Designing a Minibinder for a Methyltransferase Domain

A glutamate on a surface loop marks this site, offering a negative charge beside a patch of leucines, valines and phenylalanines. The target is a methyltransferase domain protein from Gammaproteobacteria, and the binder is a 66-residue helical miniprotein. None of these binders has been made or tested; every structure and binding effect is a prediction.

Target sequence: MQKDIFLSSEADQWFKRNIESLKDKLAIDDYLYQNIKKLDAKGKVLEVGASIGYRLGWLKSDGYQVVGIEPSKEAVNYGIANSDLTELELLVGDASTFLDKCVSKFDMIIFGHSLYLMDPEDLPNIVANTMRLLNEDGYIVIFDFDSDPQKNPYHHRENLYSYKMEFDTLFTWNPCFKLISKKIMQHDGSTSVGNKHEDCALSIIKRVDLKHAYPTLA

Starting binder: LSPDDDLSDDELFEELKRLFEARLAESGGGETQREAAQAILAWMREQGFSEDTIYTAKIFLQALIA

Computed backbone of the complex, before any changes:
């Protein structure tokens, strides 16, 4: 399972390769964070694949209650040592186990460049648990690749693959989960040039109540 | 609650909830929910709970914070 490789080694290796870039992150330059701010949402937020927790730090300063799950122990230790995040706010682990065991409800669940590295066989349980843990009127925010289904070699490690798809469709088949907006862009956040193989999407999905999802027609 | 107990996830959650609520009640408002949860976690480490149990406890304790 790819999650075991990430927990045992690759997540820490990714952190080591990227630590200098992670130190330089600025809230004003972060597309995911800036679009979350536009929602004027409140409450408790979960970020899946939180890394050092820089986005959680900004959200906490905005008044959110924050929780992050990250497989890299080194990234989590760095984030806790260099921010006001605690070990109850930034946890070491894989998303599948966390979501399965979690009993807290969230007003927002964020997937940032995380779903494309999950094993496809884990996705049904991840989706079901995300739906279970999201409050009504809460949001799912996805910033990830957005393409026809593809399996690509992961260039940093043999026997790892990216599994790309249109990730918003994992939720929007359910009438209770409404696509509010989908912004297609290049991986670096610049305007899309129509390259479906390299494009990403920032998708915002809202959980709506049953009456809105299944209206009664007179 | 002991590191030698073989508790299911549900049993562990109920024990942690009991300890959390008891600790807050004993403090008489002098301790925040976050402080209570962190103190329970620190106590669990002192008692020698496994890293797997500690991670599960973190998941449950963060859920108890309002």
């Amino acid at each position: 399972m790819q999650k075991d490789i990430f927990l045992s080694s690759e997540a820490d290796q990714w952190f080591k390769r990227n630590i200098e870039s992670l130190k330089d992150k600025l809230a004003i330059d972060d597309y995911l964070y800036q679009n979350i701010k536009k929602l004027d949402a409140k409450g408790k937020v979960l970020e899946v694949g939180a890394s050092i927790g820089y986005r959680l730090g900004w959200l906490k300063s905005d008044g959110y209650q924050v929780v992050g799950i990250e497989p890299s122990k080194e990234a989590v230790n760095y984030g806790i040592a260099n921010s006001d995040l605690t070990e109850l706010e930034l946890l070491v682990g894989d998303a599948s186990t966390f979501l399965d065991k979690c009993v807290s409800k969230f007003d927002m669940i964020i997937f940032g460049h995380s779903l494309y590295l999950m094993d496809p066989e884990d996705l049904p349980n991840i989706v079901a648990n995300t739906m279970r843990l999201l409050n009504e009127d809460g949001y799912i925010v996805i910033f990830d690749f957005d393409s026809d289904p593809q399996k690509n070699p992961y260039h940093h490690r043999e026997n790892l693959y990216s599994y790309k798809m249109e990730f918003d469709t994992l939720f929007t088949w359910n009438p209770c989960f409404k696509l509010i907006s989908k912004k297609i862009m290049q991986h670096d956040g610049s305007t899309s040039v129509g390259n479906k193989h390299e494009d990403c999407a920032l998708s915002i999905i809202k959980r709506v109540d049953l009456k809105h999802a299944y209206p009664t027609l007179a | 609650l002991s590191p030698d107990d073989d508790l299911s996830d549900d049993e562990l959650f109920e024990e942690l909830k009991r300890l959390f609520e008891a600790r807050l009640a004993e403090s008489g408002g002098g301790e925040t929910q976050r402080e209570a949860a962190q103190a329970i976690l620190a106590w669990m480490r002192e008692q020698g709970f496994s890293e797997d149990t500690i991670y599960t406890a973190k998941i449950f304790l963060q859920a108890l914070i309002a």

Each trial mutates the binder and compares it with the reference, the best design so far. Mutated residues belong to the binder, and the partners they touch belong to the target.

Trial 1. Problem: Asp9 forms a salt bridge with Lys101, while the binder's Ile65 grazes the target's Gln65 and Leu88. Is there any binding benefit from Asp9→Leu with Ile65→Leu? Solution: None; the pair is a predicted liability. Leu65 rests against Leu88, but Leu9 finds no steady partner. The binder's Asp52 takes over the bridge to Lys101, while its Tyr55 and Lys58 lose packing. The cost cannot be assigned to either mutation alone.

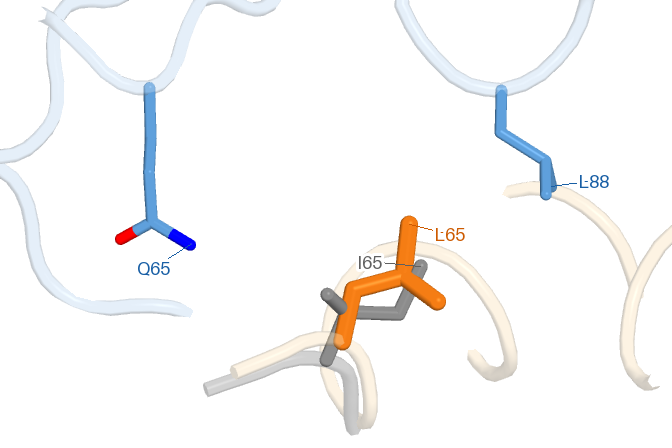
Ile65→Leu near the target's Gln65 and Leu88, with the old side chain gray, the new one orange and target residues blue. In every panel, a dashed line is a polar contact in that particular model; the description keeps to bonds found in a majority of the models.

Trial 2. Problem: Ala66, the binder's last residue, only brushes Gln65. Is Ala66→Glu affinity-enhancing, affinity-reducing or neutral? Solution: Neutral, by prediction. Glu66 makes a backbone hydrogen bond with Gln65, but the binder's Tyr55 and Lys58 slip off Val92 and Leu91. Gain and loss may cancel.

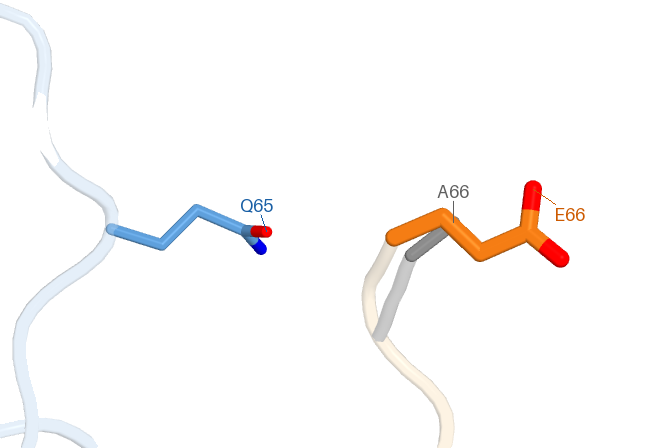
Ala66→Glu beside the target's Gln65.

Trial 3. Problem: Gln62, on the third helix, hydrogen-bonds with Lys44 and lies against Val67 and Leu88. Following Gln62→Trp, how does binding compare with the reference? Solution: It is predicted to be far better. Trp62 spreads across Lys44, Gln65, Val66, Val67, Ser104 and Phe106, with hydrogen bonds to Gln65 and the Val66 backbone. The indole probably suits this spot because it covers a broad surface while still offering a hydrogen-bond donor. This variant becomes the reference.

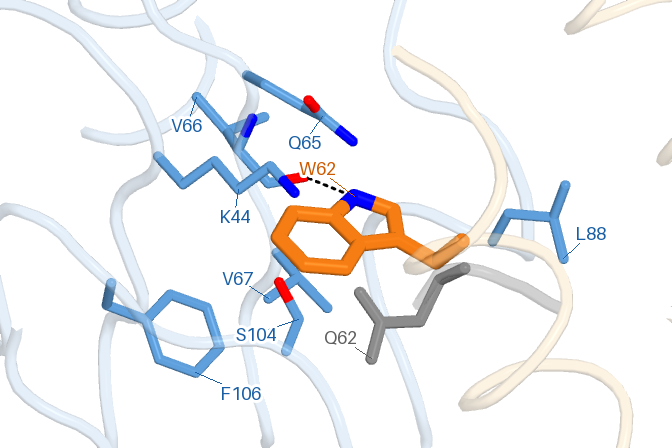
Gln62→Trp among the target's Lys44, Gln65, Val66, Val67, Leu88, Ser104 and Phe106.

Trial 4. Problem: Phe13, on the first helix, leans on Val103. True or false: the Phe13→Tyr variant binds less tightly than the reference. Solution: False; computed binding is roughly equal. Tyr13 keeps the Val103 contact, and its hydroxyl finds no target partner, so the ring seems to do the work. Phe13 stays.

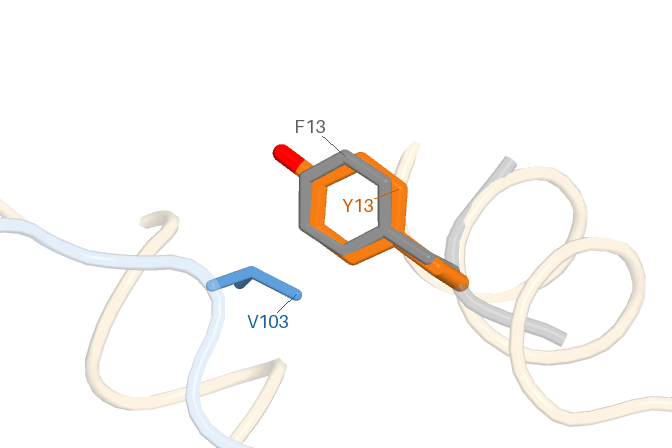
Phe13→Tyr next to the target's Val103.

Trial 5. Problem: Trp62 covers the surface from Lys44 to Phe106. Is Trp62→Ile harmful or helpful to the complex? Solution: Harmful, in the model. Ile62 touches Val67, Leu88 and Leu91 and makes a backbone hydrogen bond with Lys44, but gives up Val66, Ser104 and Phe106. The binder's Thr56 also lets go of Lys101. Hydrophobicity alone apparently cannot replace the indole's reach.

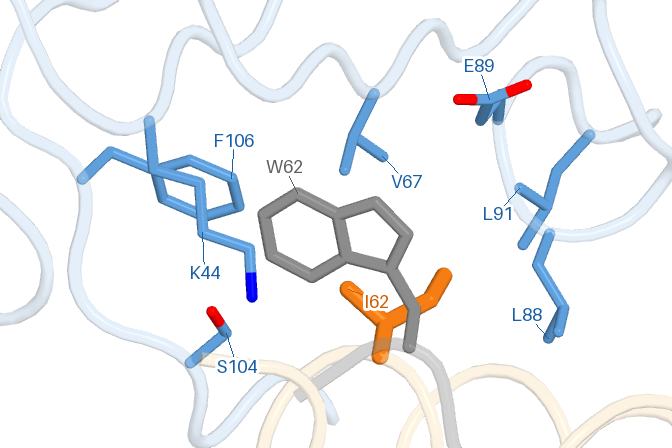
Trp62→Ile with the target's Lys44, Val67, Leu88, Glu89, Leu91, Ser104 and Phe106.

Trial 6. Problem: Gln38, on the second helix, has only glancing contact with Thr86 and Leu88. Does Gln38→Trp bring any binding benefit? Solution: None; it is a large predicted liability. Trp38 lies against Glu87 and hydrogen-bonds with it, but the binder now sits in a different pose. The original arrangement may have no room for so large a ring.

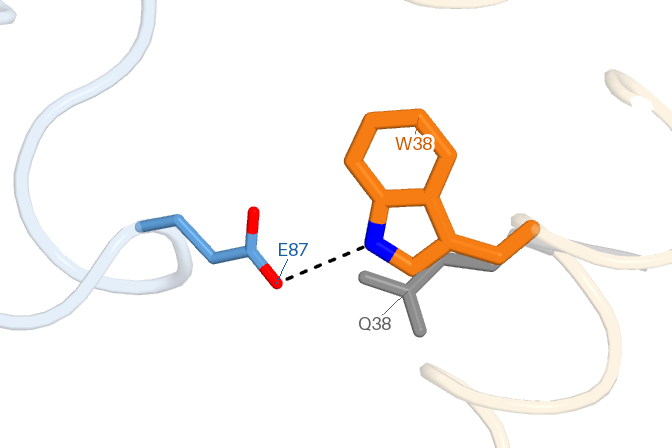
Gln38→Trp near the target's Glu87, with the old binder superimposed on the new pose.

Trial 7. Problem: Gln38 skims Thr86 and Leu88, and Arg45 forms a salt bridge with Glu87. How would you classify Gln38→Leu with Arg45→Lys: affinity-enhancing, affinity-reducing or neutral? Solution: Strongly affinity-reducing, as computed. Neither new residue holds a steady contact, and the pose shifts, taking the binder's Phe13 off Val103. Lysine keeps the charge but lacks arginine's reach and forked hydrogen bonding, which may matter, though Leu38 could equally be responsible.

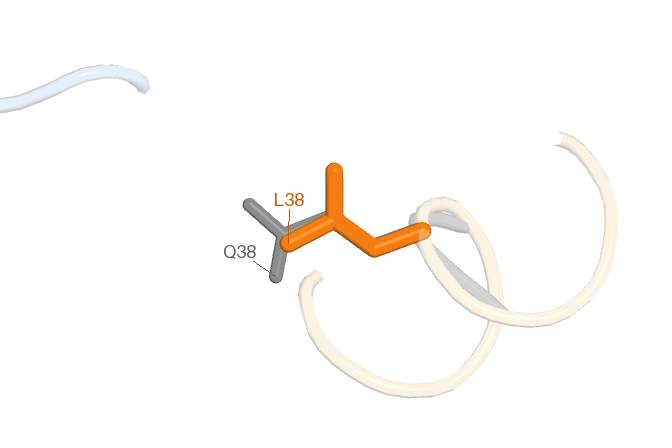
Gln38→Leu, with the old binder superimposed on the new pose and no target residue near enough to draw.

Trial 8. Problem: In the reference, Tyr55 rests on Lys101 and Ala66 brushes Gln65. After Tyr55→Ile and Ala66→Leu, how does binding compare? Solution: It is expected to be worse. Ile55 hardly reaches Val92, and Leu66 does no more than alanine did. The binder's Thr56 loses its packing against Lys101, and Trp62 its backbone hydrogen bond with Gln65. These uncompensated losses may explain the decline.

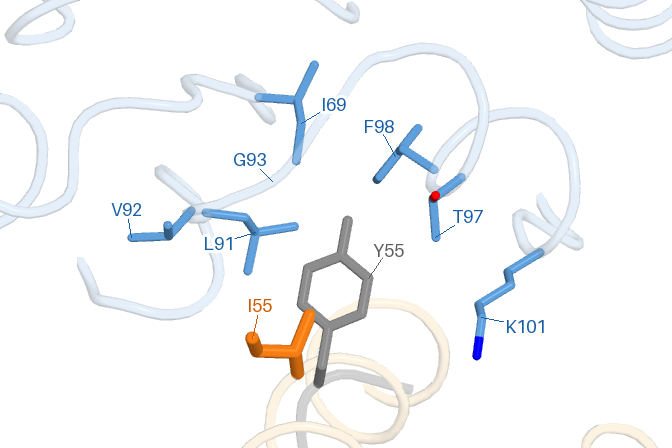
Tyr55→Ile with the target's Ile69, Leu91, Val92, Gly93, Thr97, Phe98 and Lys101.

Trial 9. Problem: Trp62 combines broad packing with a hydrogen bond to the Val66 backbone. True or false: the Trp62→Met variant binds less tightly than the reference. Solution: True; it is predicted to bind much less tightly. Met62 reaches Val67, Phe98 and Ser104 and makes a backbone hydrogen bond with Lys44, but leaves Val66 and Phe106. Like isoleucine, methionine has neither a flat ring nor a side-chain donor, which is probably what this position needs.

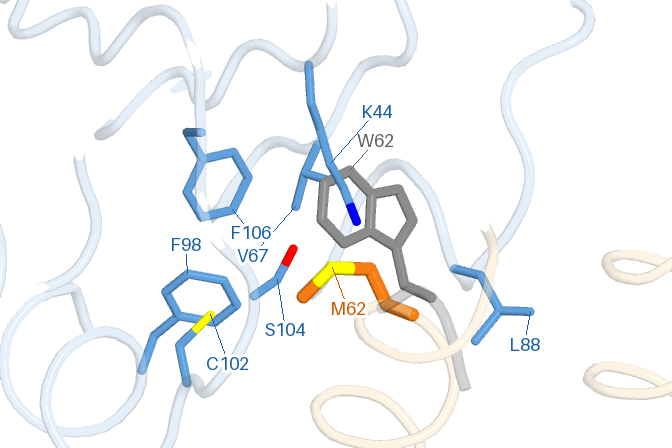
Trp62→Met among the target's Lys44, Val67, Leu88, Phe98, Cys102, Ser104 and Phe106.

Trial 10. Problem: Arg34 sits near Lys60, a like charge, and Ile59 nestles against Phe98, Lys101 and Cys102. Is Arg34→Ser with Ile59→Phe harmful or helpful? Solution: Very harmful, by prediction. Ser34 removes the repulsion but scarcely meets Thr86. Phe59 keeps Phe98 and Cys102, trading Lys101 for Val103 and Ser104, while the binder's Asp9 and Phe13 lose their partners. The larger ring may push the first helix away, although this trial does not isolate it.

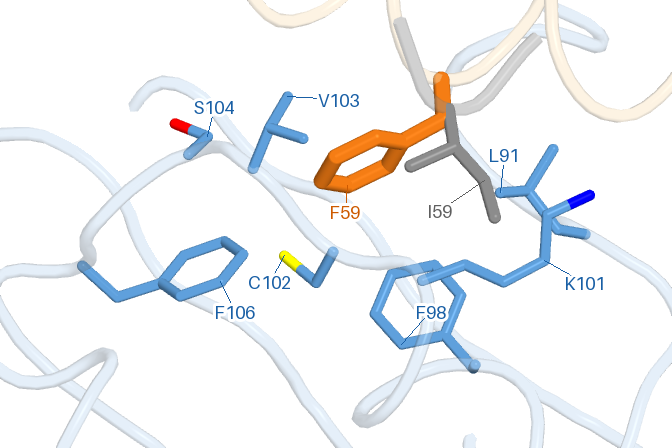
Ile59→Phe with the target's Leu91, Phe98, Lys101, Cys102, Val103, Ser104 and Phe106.

Trial 11. Problem: Lys58 forms a salt bridge with Glu87 and lies along Leu88 and Leu91, while Ile59 sits against Phe98, Lys101 and Cys102. Is there any binding benefit from Lys58→Asn with Ile59→Trp? Solution: None; the predicted liability is large. No reliable binding arrangement emerges, so new contacts cannot be described. Losing the long, charged lysine or crowding position 59 could each be the cause.

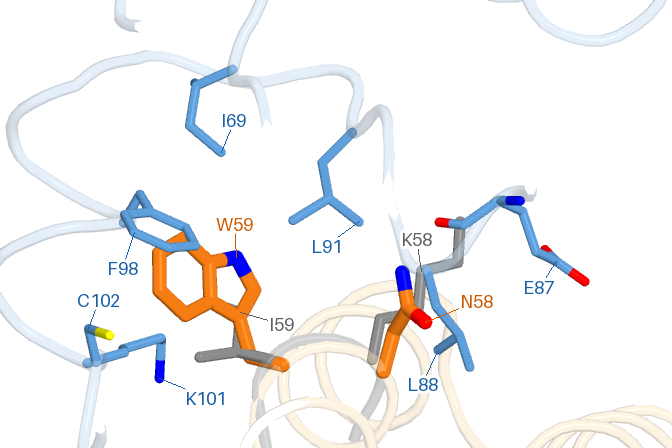
Lys58→Asn and Ile59→Trp superimposed on the earlier pose, with the target's Ile69, Glu87, Leu88, Leu91, Phe98, Lys101 and Cys102.

Trial 12. Problem: Tyr55 lays its ring against Lys101. Is Tyr55→Lys affinity-enhancing, affinity-reducing or neutral? Solution: Strongly affinity-reducing, in the model. The binder adopts another pose, in which Lys55 just grazes Leu7. Exchanging a ring for a positive charge near Lys101 may unsettle the original pose in this sequence.

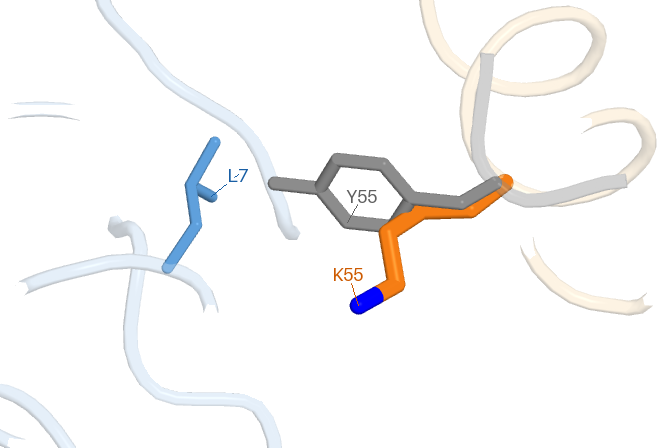
Tyr55→Lys near the target's Leu7, with the old binder superimposed on the new pose.

Trial 13. Problem: Arg34 lies close to the positive Lys60, and Tyr55 rests on Lys101. Following Arg34→Met with Tyr55→Lys, how does binding compare with the reference? Solution: It is predicted to be better. Met34 settles onto Thr86, Leu88 and Glu89, whereas Lys55 only brushes Val92. Since Tyr55→Lys alone fared badly, Met34 appears responsible, probably by replacing repulsion with packing that steadies the pose. Both mutations pass into the new reference.

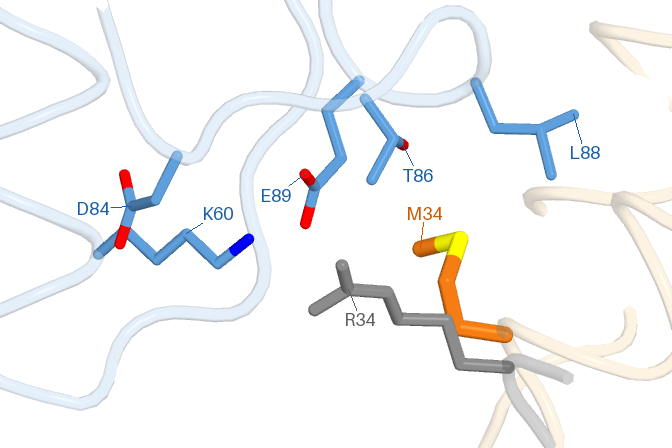
Arg34→Met with the target's Lys60, Asp84, Thr86, Leu88 and Glu89.

Trial 14. Problem: Ile59 still fits against Phe98, Lys101 and Cys102. True or false: the Ile59→His variant binds less tightly than the reference. Solution: True; modelled binding is far weaker. His59 retains only Phe98, and extra packing by the binder's Lys58 and Trp62 does not compensate. Together with the phenylalanine and tryptophan variants, this suggests that the niche prefers a compact aliphatic side chain to a ring.

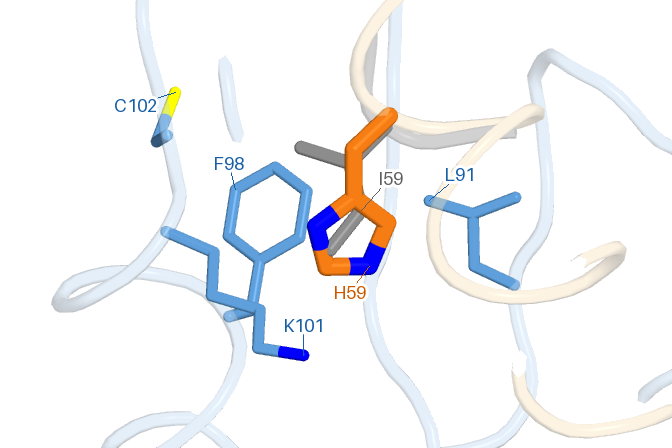
Ile59→His with the target's Leu91, Phe98, Lys101 and Cys102.

Trial 15. Problem: Met34 lies on Thr86, Leu88 and Glu89, and Thr56 hydrogen-bonds with Lys101. Is Met34→His with Thr56→Glu harmful or helpful? Solution: Harmful, as computed. Yet His34 keeps methionine's partners and adds a hydrogen bond to Thr86, while Glu56 forms a salt bridge with Lys101. The contacts do not explain this result, though shedding water from polar groups may cost more than the new bonds return.

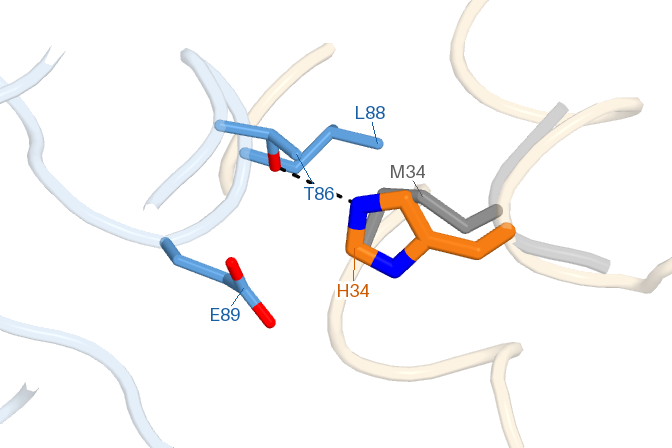
Met34→His beside the target's Thr86, Leu88 and Glu89.

The best design overall comes from trial 13 and carries Arg34→Met, Tyr55→Lys and Gln62→Trp. Its interface is confidently modelled, and it is predicted to bind far better than the starting binder.

Final binder: LSPDDDLSDDELFEELKRLFEARLAESGGGETQMEAAQAILAWMREQGFSEDTIKTAKIFLWALIA

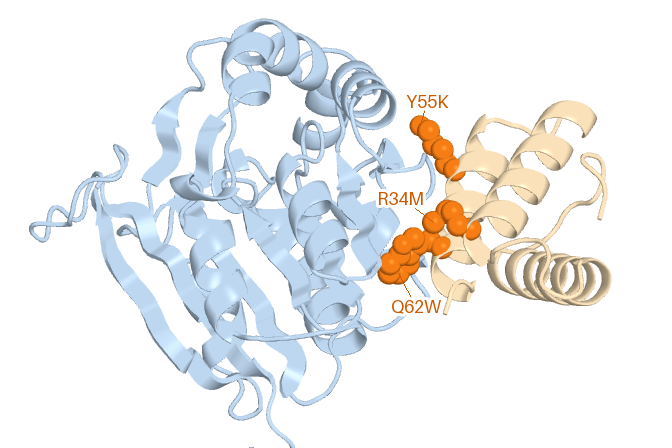
The final complex, with the target pale blue, the binder pale orange and side chains that differ from the start as orange spheres.

What, then, does this target want? The predictions favor tryptophan at binder position 62, spanning the target's Lys44, Val67 and Phe106 and hydrogen-bonding to its Val66 backbone. They favor compact isoleucine at 59 against Phe98 and Cys102, and uncharged, flexible methionine at 34 on the loop from Thr86 to Glu89. Around these, the best design keeps Arg45 and Lys58 paired with the target's Glu87, Asp9 and Thr56 with its Lys101, and aromatic rings at 13 and 60 on its Val103.

The predictions argue against aliphatic replacements at 62, rings at 59, tryptophan at 38, and lysine at 55 without Met34. An extra hydrogen bond or salt bridge is no guarantee of improvement: the favored mutations extend the packing while preserving the pose.